# Minibinder substitutions against a DUF1508 protein

The target is a DUF1508 domain-containing protein from Flavobacteriaceae.

Target sequence: MKAKFQIYKSTKRDNYFFRLIDINAEILLMSEGYTTISACKNGVEAVRKNSKNRLKFDCKTATNGKYYFNLKAANGQIIGTSETYHSEIARDKRIDLVQRFAESADLEDLSN

Starting binder: RIEVSEALAARLSKRLLSPEFYDSDEYDRYERLAEERYGVKPGKGFGNIEAFNARIELMAEDQ

Folding the sequences together gives this model.
């Protein structure tokens, strides 16, 4: 297993979020806030499903000139956002990691 | 705005995404400073890359 989802709860903001990390704890995707644990878990499942379709990865350039990507669900909603990378090659390697490992990644629910 | 090395950015990103830091007063300070200095709106979690990047840059200035 080369990747893992982790769900966290923010008690101060009363929401849940997840991230997908690789074996070195480097962040592959980070989520928006969700109001319920069920919505957050549905977001994880959407990442698993949509990660197999390269067309769901929307490659972008941030205003600081660095490269990143969004992963989209079938309805066009953004379900995950990457960190930024100095090159398109580095970003594309991270897309490949998500495509290879997100569907089977274990879920560690740290919200309790 | 300053140039942030990849290694520093990765370290600060892990801190920024930690639950203890996300709920801290220090995080709120960076969120406020990011809005004041760069005009980026505070949190919908971590999906807004411009807000995320602004916080990383402000944290890097404090290193």
């Amino acid at each position: 297993m080369k990747a893992k989802f982790q769900i966290y709860k923010s008690t101060k903001r009363d929401n849940y979020f997840f991230r997908l990390i690789d074996i070195n704890a480097e962040i592959l995707l980070m989520s928006e806030g969700y109001t319920t644990i069920s919505a957050c878990k549905n977001g994880v499942e959407a990442v698993r499903k949509n990660s197999k379709n390269r067309l769901k990865f929307d490659c972008k350039t941030a205003t600081n000139g660095k490269y990143y990507f969004n992963l989209k669900a079938a309805n066009g909603q953004i379900i995950g956002t990457s960190e930024t990378y100095h090159s398109e090659i580095a970003r594309d390697k991270r897309i490949d990691l998500v495509q290879r490992f997100a569907e089977s990644a274990d879920l560690e629910d740290l919200s309790n | 705005r300053i140039e942030v090395s990849e290694a520093l950015a990765a370290r600060l990103s892990k801190r920024l995404l930690s639950p203890e830091f996300y709920d801290s007063d220090e995080y709120d300070r960076y969120e406020r400073l990011a809005e004041e200095r760069y005009g980026v709106k505070p949190g919908k979690g971590f999906g807004n890359i411009e807000a995320f990047n602004a916080r990383i840059e402000l944290m890097a200035e404090d290193q």

All structures here are computed, and every binding outcome is a prediction drawn from a modelled interface rather than a measurement.

## Asparagine in place of Leu17, phenylalanine in place of Tyr27, glutamine in place of Asp28

Q: How do these substitutions in binder helices 1 and 3 affect the starting template?

A: Predicted binding is far weaker, with no reliable pose. In the template, Leu17 packs against target Ile27 and Met30, Tyr27 against target Arg13, and Asp28 forms salt bridges with target Lys12 and Arg13. Losing nonpolar packing or negative charge could each contribute.

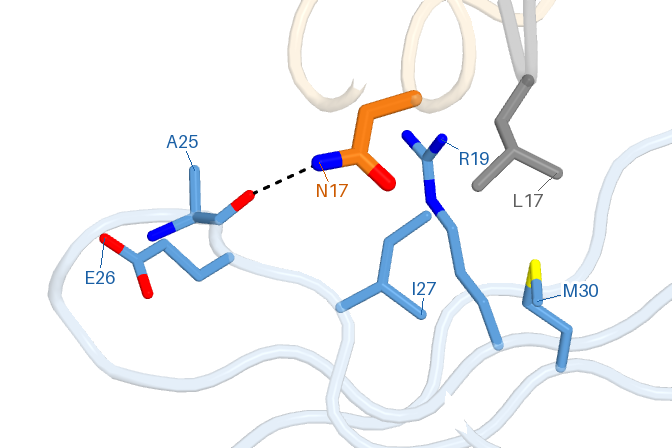
Asparagine (orange, new) in place of Leu17 (gray, old), with target Ile27 and Met30 (blue). Dashes in these pictures mark polar contacts in a single prediction; the text goes by what most predictions agree on, which may be fewer bonds.

## Methionine in place of Leu17

Q: What if this helix 1 position changes alone?

A: Computed binding goes up, making this the template. Methionine keeps leucine's contacts with target Ile27 and Met30 and also reaches Phe17 and Arg19. Its longer, flexible chain probably covers this patch better.

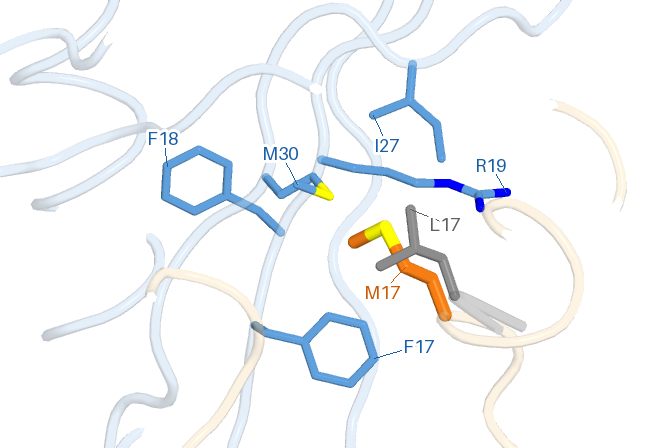
Methionine in place of Leu17, with target Phe17, Arg19, Ile27 and Met30.

## Valine in place of Glu3, aspartate in place of Gly45, leucine in place of Phe46

Q: How does the binder respond to these loop substitutions?

A: The predicted loss is large, and the pose becomes uncertain. Glu3 and Gly45 only graze the target, but Phe46 packs against target Phe17 and Met30 and shares a backbone hydrogen bond with Ser31. Removing its ring or glycine's flexibility may unsettle that loop.

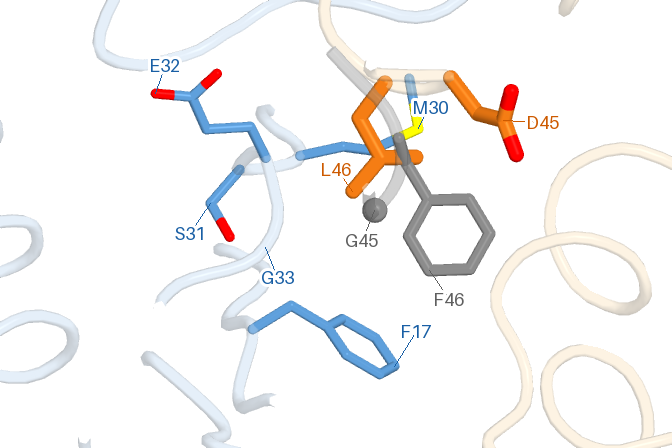
Leucine in place of Phe46 and aspartate in place of Gly45, with target Phe17, Met30 and Ser31.

## Phenylalanine in place of Glu6, leucine in place of Ser13, tyrosine in place of Asn53

Q: What do more hydrophobic side chains do in helices 1 and 4?

A: They are expected to reduce affinity greatly, leaving no dependable pose. Binder Glu6 and Ser13 hydrogen-bond to target His86 and Glu83, respectively, which their replacements' side chains cannot do. Tyrosine might also crowd target Asn64 and Thr84, which Asn53 only brushes.

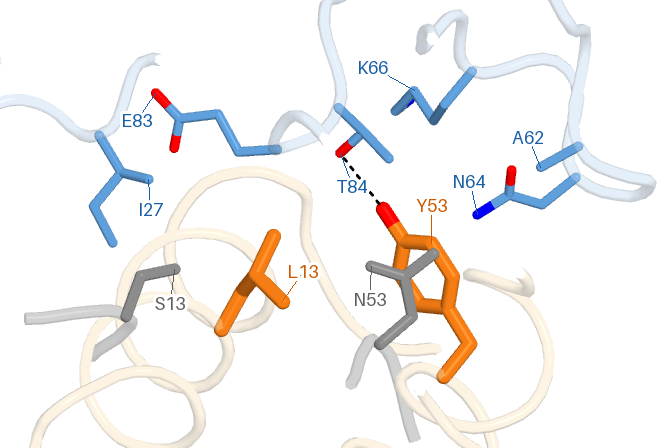
Tyrosine in place of Asn53 and leucine in place of Ser13, with target Asn64, Glu83 and Thr84.

## Alanine in place of Asp23, tyrosine in place of Phe52

Q: How does this pairing in helices 2 and 4 fare?

A: Predicted binding is weaker. Alanine gives up Asp23's hydrogen bonds to target Ser10 and the Thr11 and Lys12 backbone, plus its salt bridge with Arg13. Tyrosine still packs against target Met30 and adds a hydrogen bond to Glu83. Either substitution could contribute.

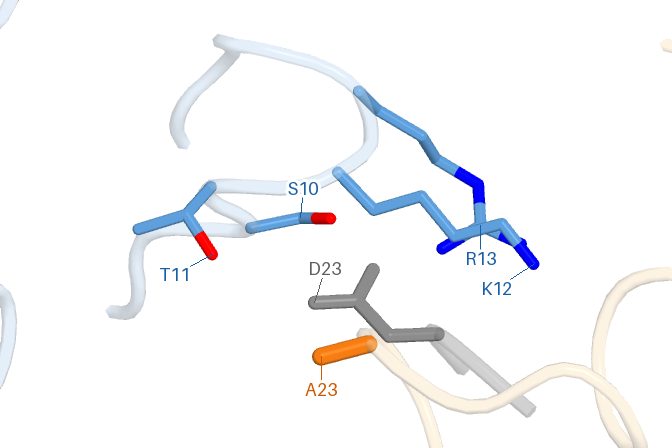
Alanine in place of Asp23, with target Ser10, Thr11, Lys12 and Arg13.

## Glutamate in place of Lys14, serine in place of Gly43, glutamate in place of Asn53

Q: What follows from making helices 1 and 4 more acidic and adding a loop hydroxyl?

A: The variant is predicted to improve binding and becomes the template. Binder Glu53 hydrogen-bonds to target Asn64 and Thr84, which the shorter asparagine hardly reaches. Glu14 surrenders lysine's salt bridge with target Glu26 and grazes Arg19, while Ser43 makes no lasting contact. The new bonds may help, but no substitution is isolated.

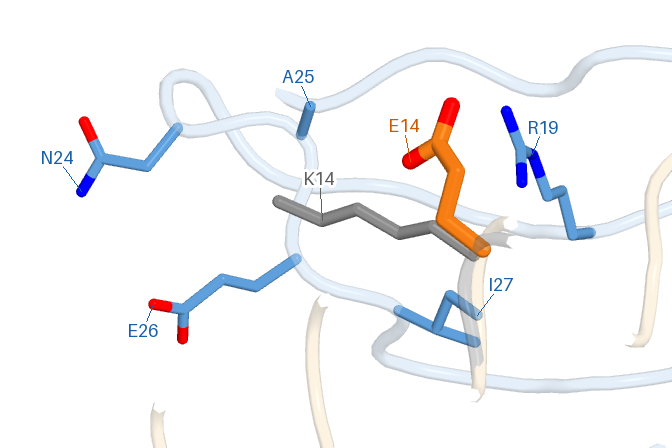
Glutamate in place of Lys14, with target Arg19, Ala25 and Glu26.

## Tyrosine in place of Phe52

Q: What does this helix 4 hydroxyl do by itself?

A: Computed binding goes down. Tyrosine retains the packing against target Met30 and gains a hydrogen bond to Glu83, which perhaps fails to repay the cost of stripping water from those polar groups.

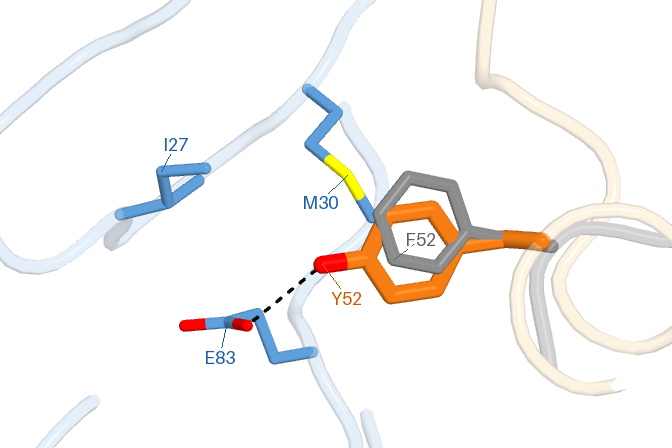
Tyrosine in place of Phe52, with target Met30 and Glu83.

## Serine in place of Pro19, aspartate in place of Tyr22, methionine in place of Glu50

Q: What comes of these substitutions in helices 2 and 4?

A: A large predicted loss follows, without a trustworthy pose. Binder Pro19 rests on target Tyr8, Tyr22 on target Ser10, Arg13 and Phe17, and Glu50 hydrogen-bonds to target Thr63. The replacements plausibly sacrifice both packing and polar anchoring.

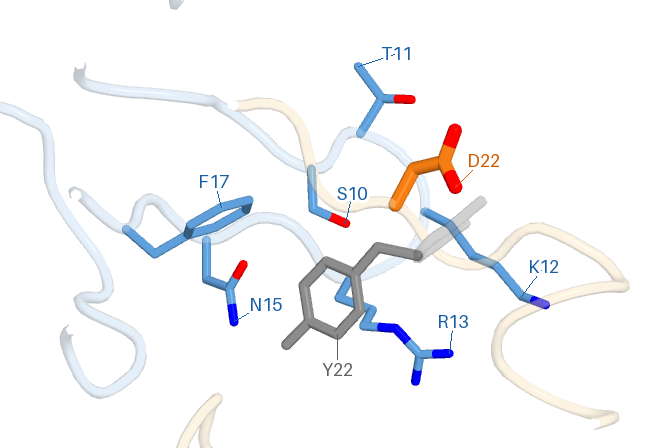
Aspartate in place of Tyr22, overlaid on the template's pose, with target Ser10, Arg13 and Phe17.

## Aspartate in place of Glu50, methionine in place of Arg55

Q: How do a shorter acid and an uncharged side chain suit helix 4?

A: They are expected to enhance affinity, and both enter the template. Aspartate preserves the hydrogen bonds to target Thr63, and neither residue at binder position 55 contacts the target steadily. Binder Ser43 and the Gly45 backbone gain hydrogen bonds to target Glu32, while Glu6 loses its bond to target His86. Neither substitution can be credited separately.

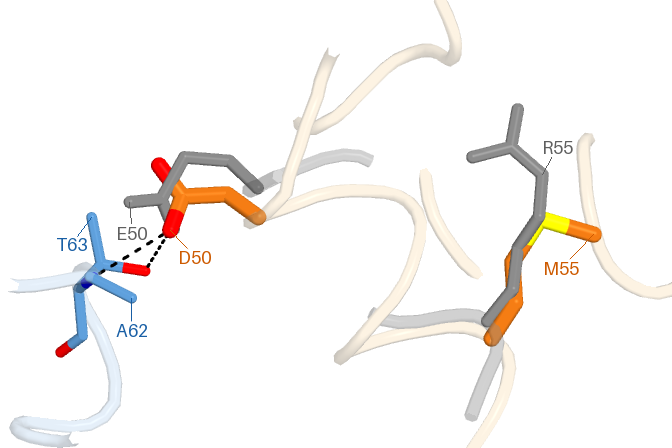
Aspartate in place of Glu50 and methionine in place of Arg55, with target Ala62 and Thr63.

## Arginine in place of Phe52

Q: What does a positive charge do at this helix 4 position?

A: It is predicted to impair binding. Arginine trades packing on target Met30 for a hydrogen bond to the Ser82 backbone, and binder Met17 loses target Phe17 and Arg19. As with tyrosine, a nonpolar ring seems preferable.

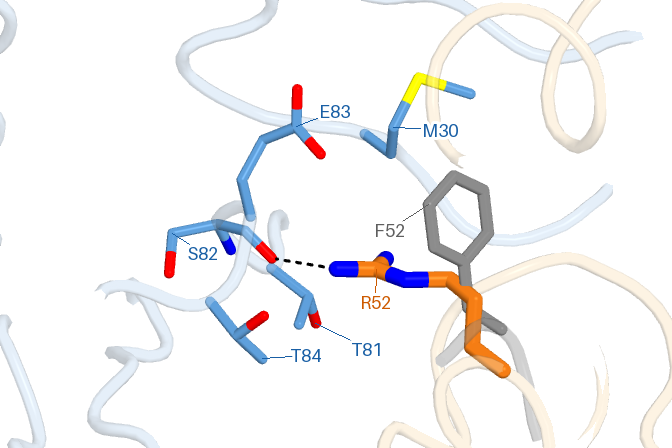
Arginine in place of Phe52, with target Met30 and Ser82.

## Glutamine in place of Glu57

Q: What happens when this helix 4 acid becomes an amide?

A: Computed binding drops sharply. Glu57 only brushes target Asn64, and glutamine makes no stable contact. Binder Met17 also loses target Phe17 and Arg19, but the local contacts do not explain so large an effect.

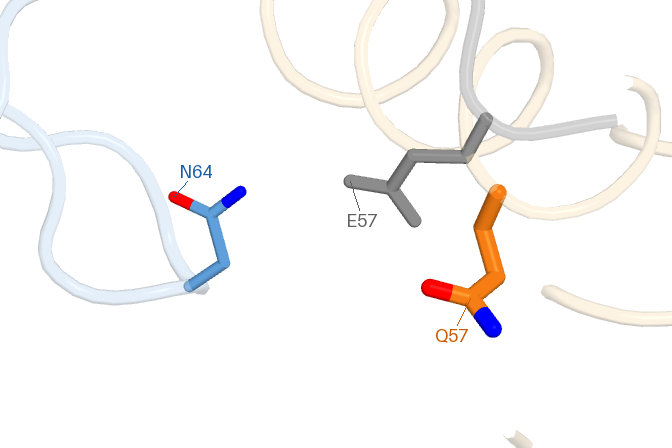
Glutamine in place of Glu57, with target Asn64.

## Leucine in place of Pro19, glutamate in place of Tyr27, tyrosine in place of Ile49

Q: How do these substitutions across helices 2, 3 and 4 fare?

A: Predicted binding is much weaker, and no pose is convincing. They alter the binder's packing on target Tyr8 and Arg13, and replace Ile49, which nestles against target Tyr68, Glu83 and Thr84. Tyrosine may be too bulky there, though it is not tested alone.

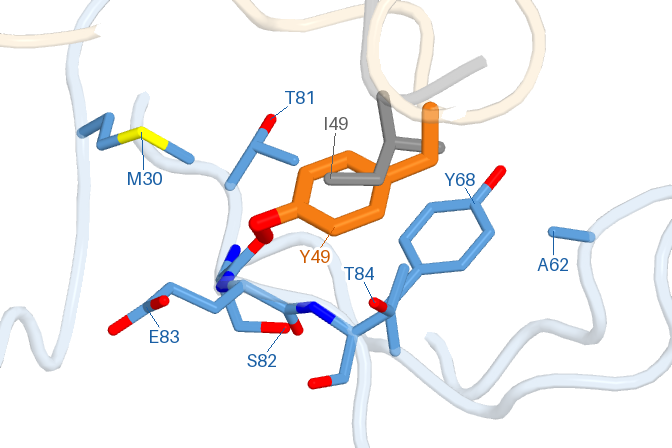
Tyrosine in place of Ile49, with target Tyr68, Glu83 and Thr84.

## Leucine in place of Phe46, tyrosine in place of Phe52

Q: What if the loop and helix 4 phenylalanines change together?

A: The pair is expected to reduce affinity markedly. Binder Leu46 still touches target Met30 but loses Phe17 and the backbone bond to Ser31, while Tyr52 scarcely meets Met30. Tyrosine alone brings a predicted loss on an earlier template, and leucine probably adds to it.

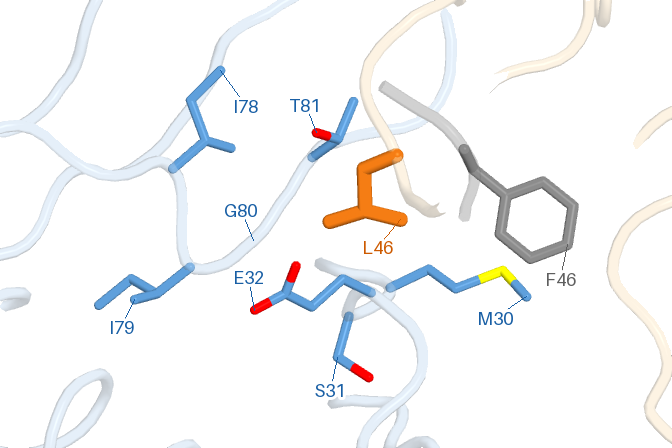
Leucine in place of Phe46, the template overlaid on the new pose, with target Met30, Ser31 and Thr81.

## Aspartate in place of Glu31

Q: What does shortening this helix 3 acid do?

A: It brings a large predicted loss. Glutamate's slight contact with target Arg13 disappears, as does binder Asp23's salt bridge to that arginine. Aspartate's shorter reach or poorer helix propensity may disturb this region.

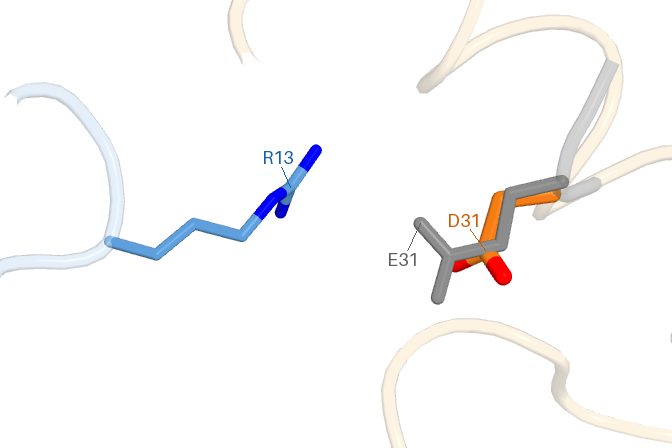
Aspartate in place of Glu31, with target Arg13.

## Isoleucine in place of Glu6, leucine in place of Phe52, glutamine in place of Glu53

Q: What results from these substitutions in helices 1 and 4?

A: Computed binding falls steeply. Binder Ile6 packs against target His86, and Gln53 keeps the hydrogen bonds to target Asn64 and Thr84, but Leu52 loses target Met30. The missing ring and the lost charges are both possible causes.

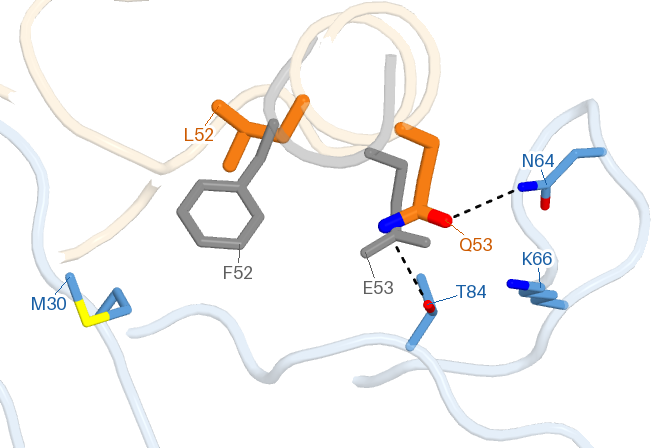
Glutamine in place of Glu53 and leucine in place of Phe52, with target Met30, Asn64 and Thr84.

## Threonine in place of Gly45

Q: How does the binder's loop respond to a branched side chain?

A: Predicted binding is far weaker. Glycine's backbone hydrogen bond to target Glu32 is lost, and threonine only skims target Ser31, Glu32 and Gly33. The loop may need a backbone shape that glycine adopts most easily.

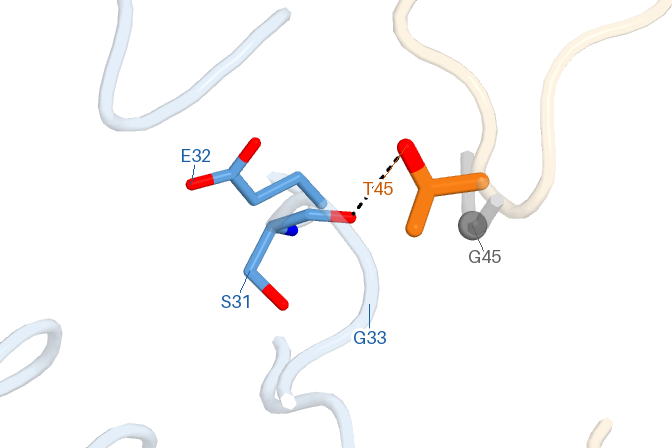
Threonine in place of Gly45, with target Ser31, Glu32 and Gly33.

## Serine in place of Pro19, arginine in place of Tyr27, tyrosine in place of Phe52

Q: What do these more polar residues do in helices 2, 3 and 4?

A: They are predicted to impair binding severely. Binder Ser19 and Tyr52 still pack against target Tyr8 and Met30, respectively. However, Arg27 puts positive charge beside target Arg13, whose salt bridge with binder Asp23 disappears. Repulsion probably contributes, alongside the tyrosine.

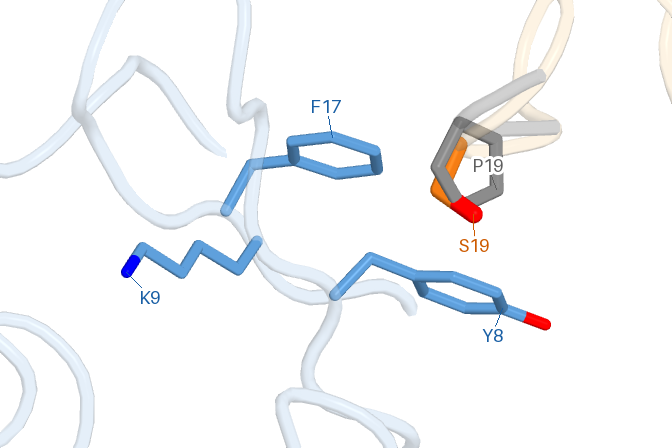
Serine in place of Pro19, with target Tyr8, Lys9 and Phe17.

## What this target wants from a binder

The best design carries Glu14, Met17, Ser43, Asp50, Glu53 and Met55, and its predicted binding is far stronger than the starting binder's.

Final binder: RIEVSEALAARLSERLMSPEFYDSDEYDRYERLAEERYGVKPSKGFGNIDAFEAMIELMAEDQ

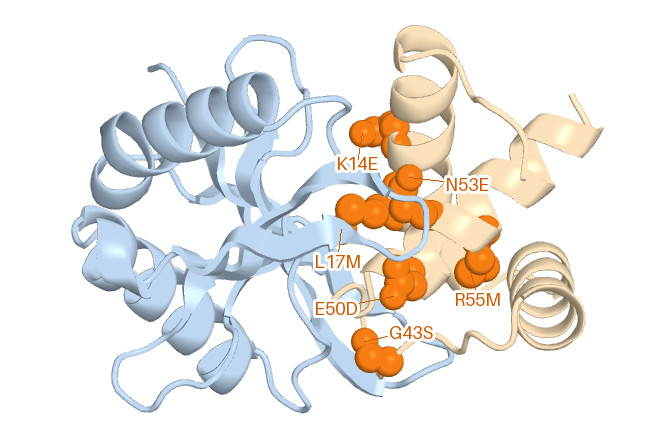
The final complex, target pale blue and binder pale orange, with substituted side chains as orange spheres.

The predictions favor nonpolar cover over target Phe17, Ile27 and Met30, supplied by binder Met17, Phe46 and Phe52. Around target Lys12 and Arg13, they favor acids and aromatic rings: binder Asp23, Asp28, Glu31, Tyr22 and Tyr27. In helix 4, Ile49 packs against target Tyr68, Asp50 hydrogen-bonds to target Thr63, and Glu53 to target Asn64 and Thr84. Single substitutions support Met17, Glu31, Gly45, Phe52 and Glu57, while the other preferences rest on contacts and combined changes.

The predictions disfavor polar groups at binder position 52, a side chain at position 45 and, less certainly, positive charge beside target Arg13. They also caution against shortening binder Glu31 or neutralizing Glu57, however slight their contacts look.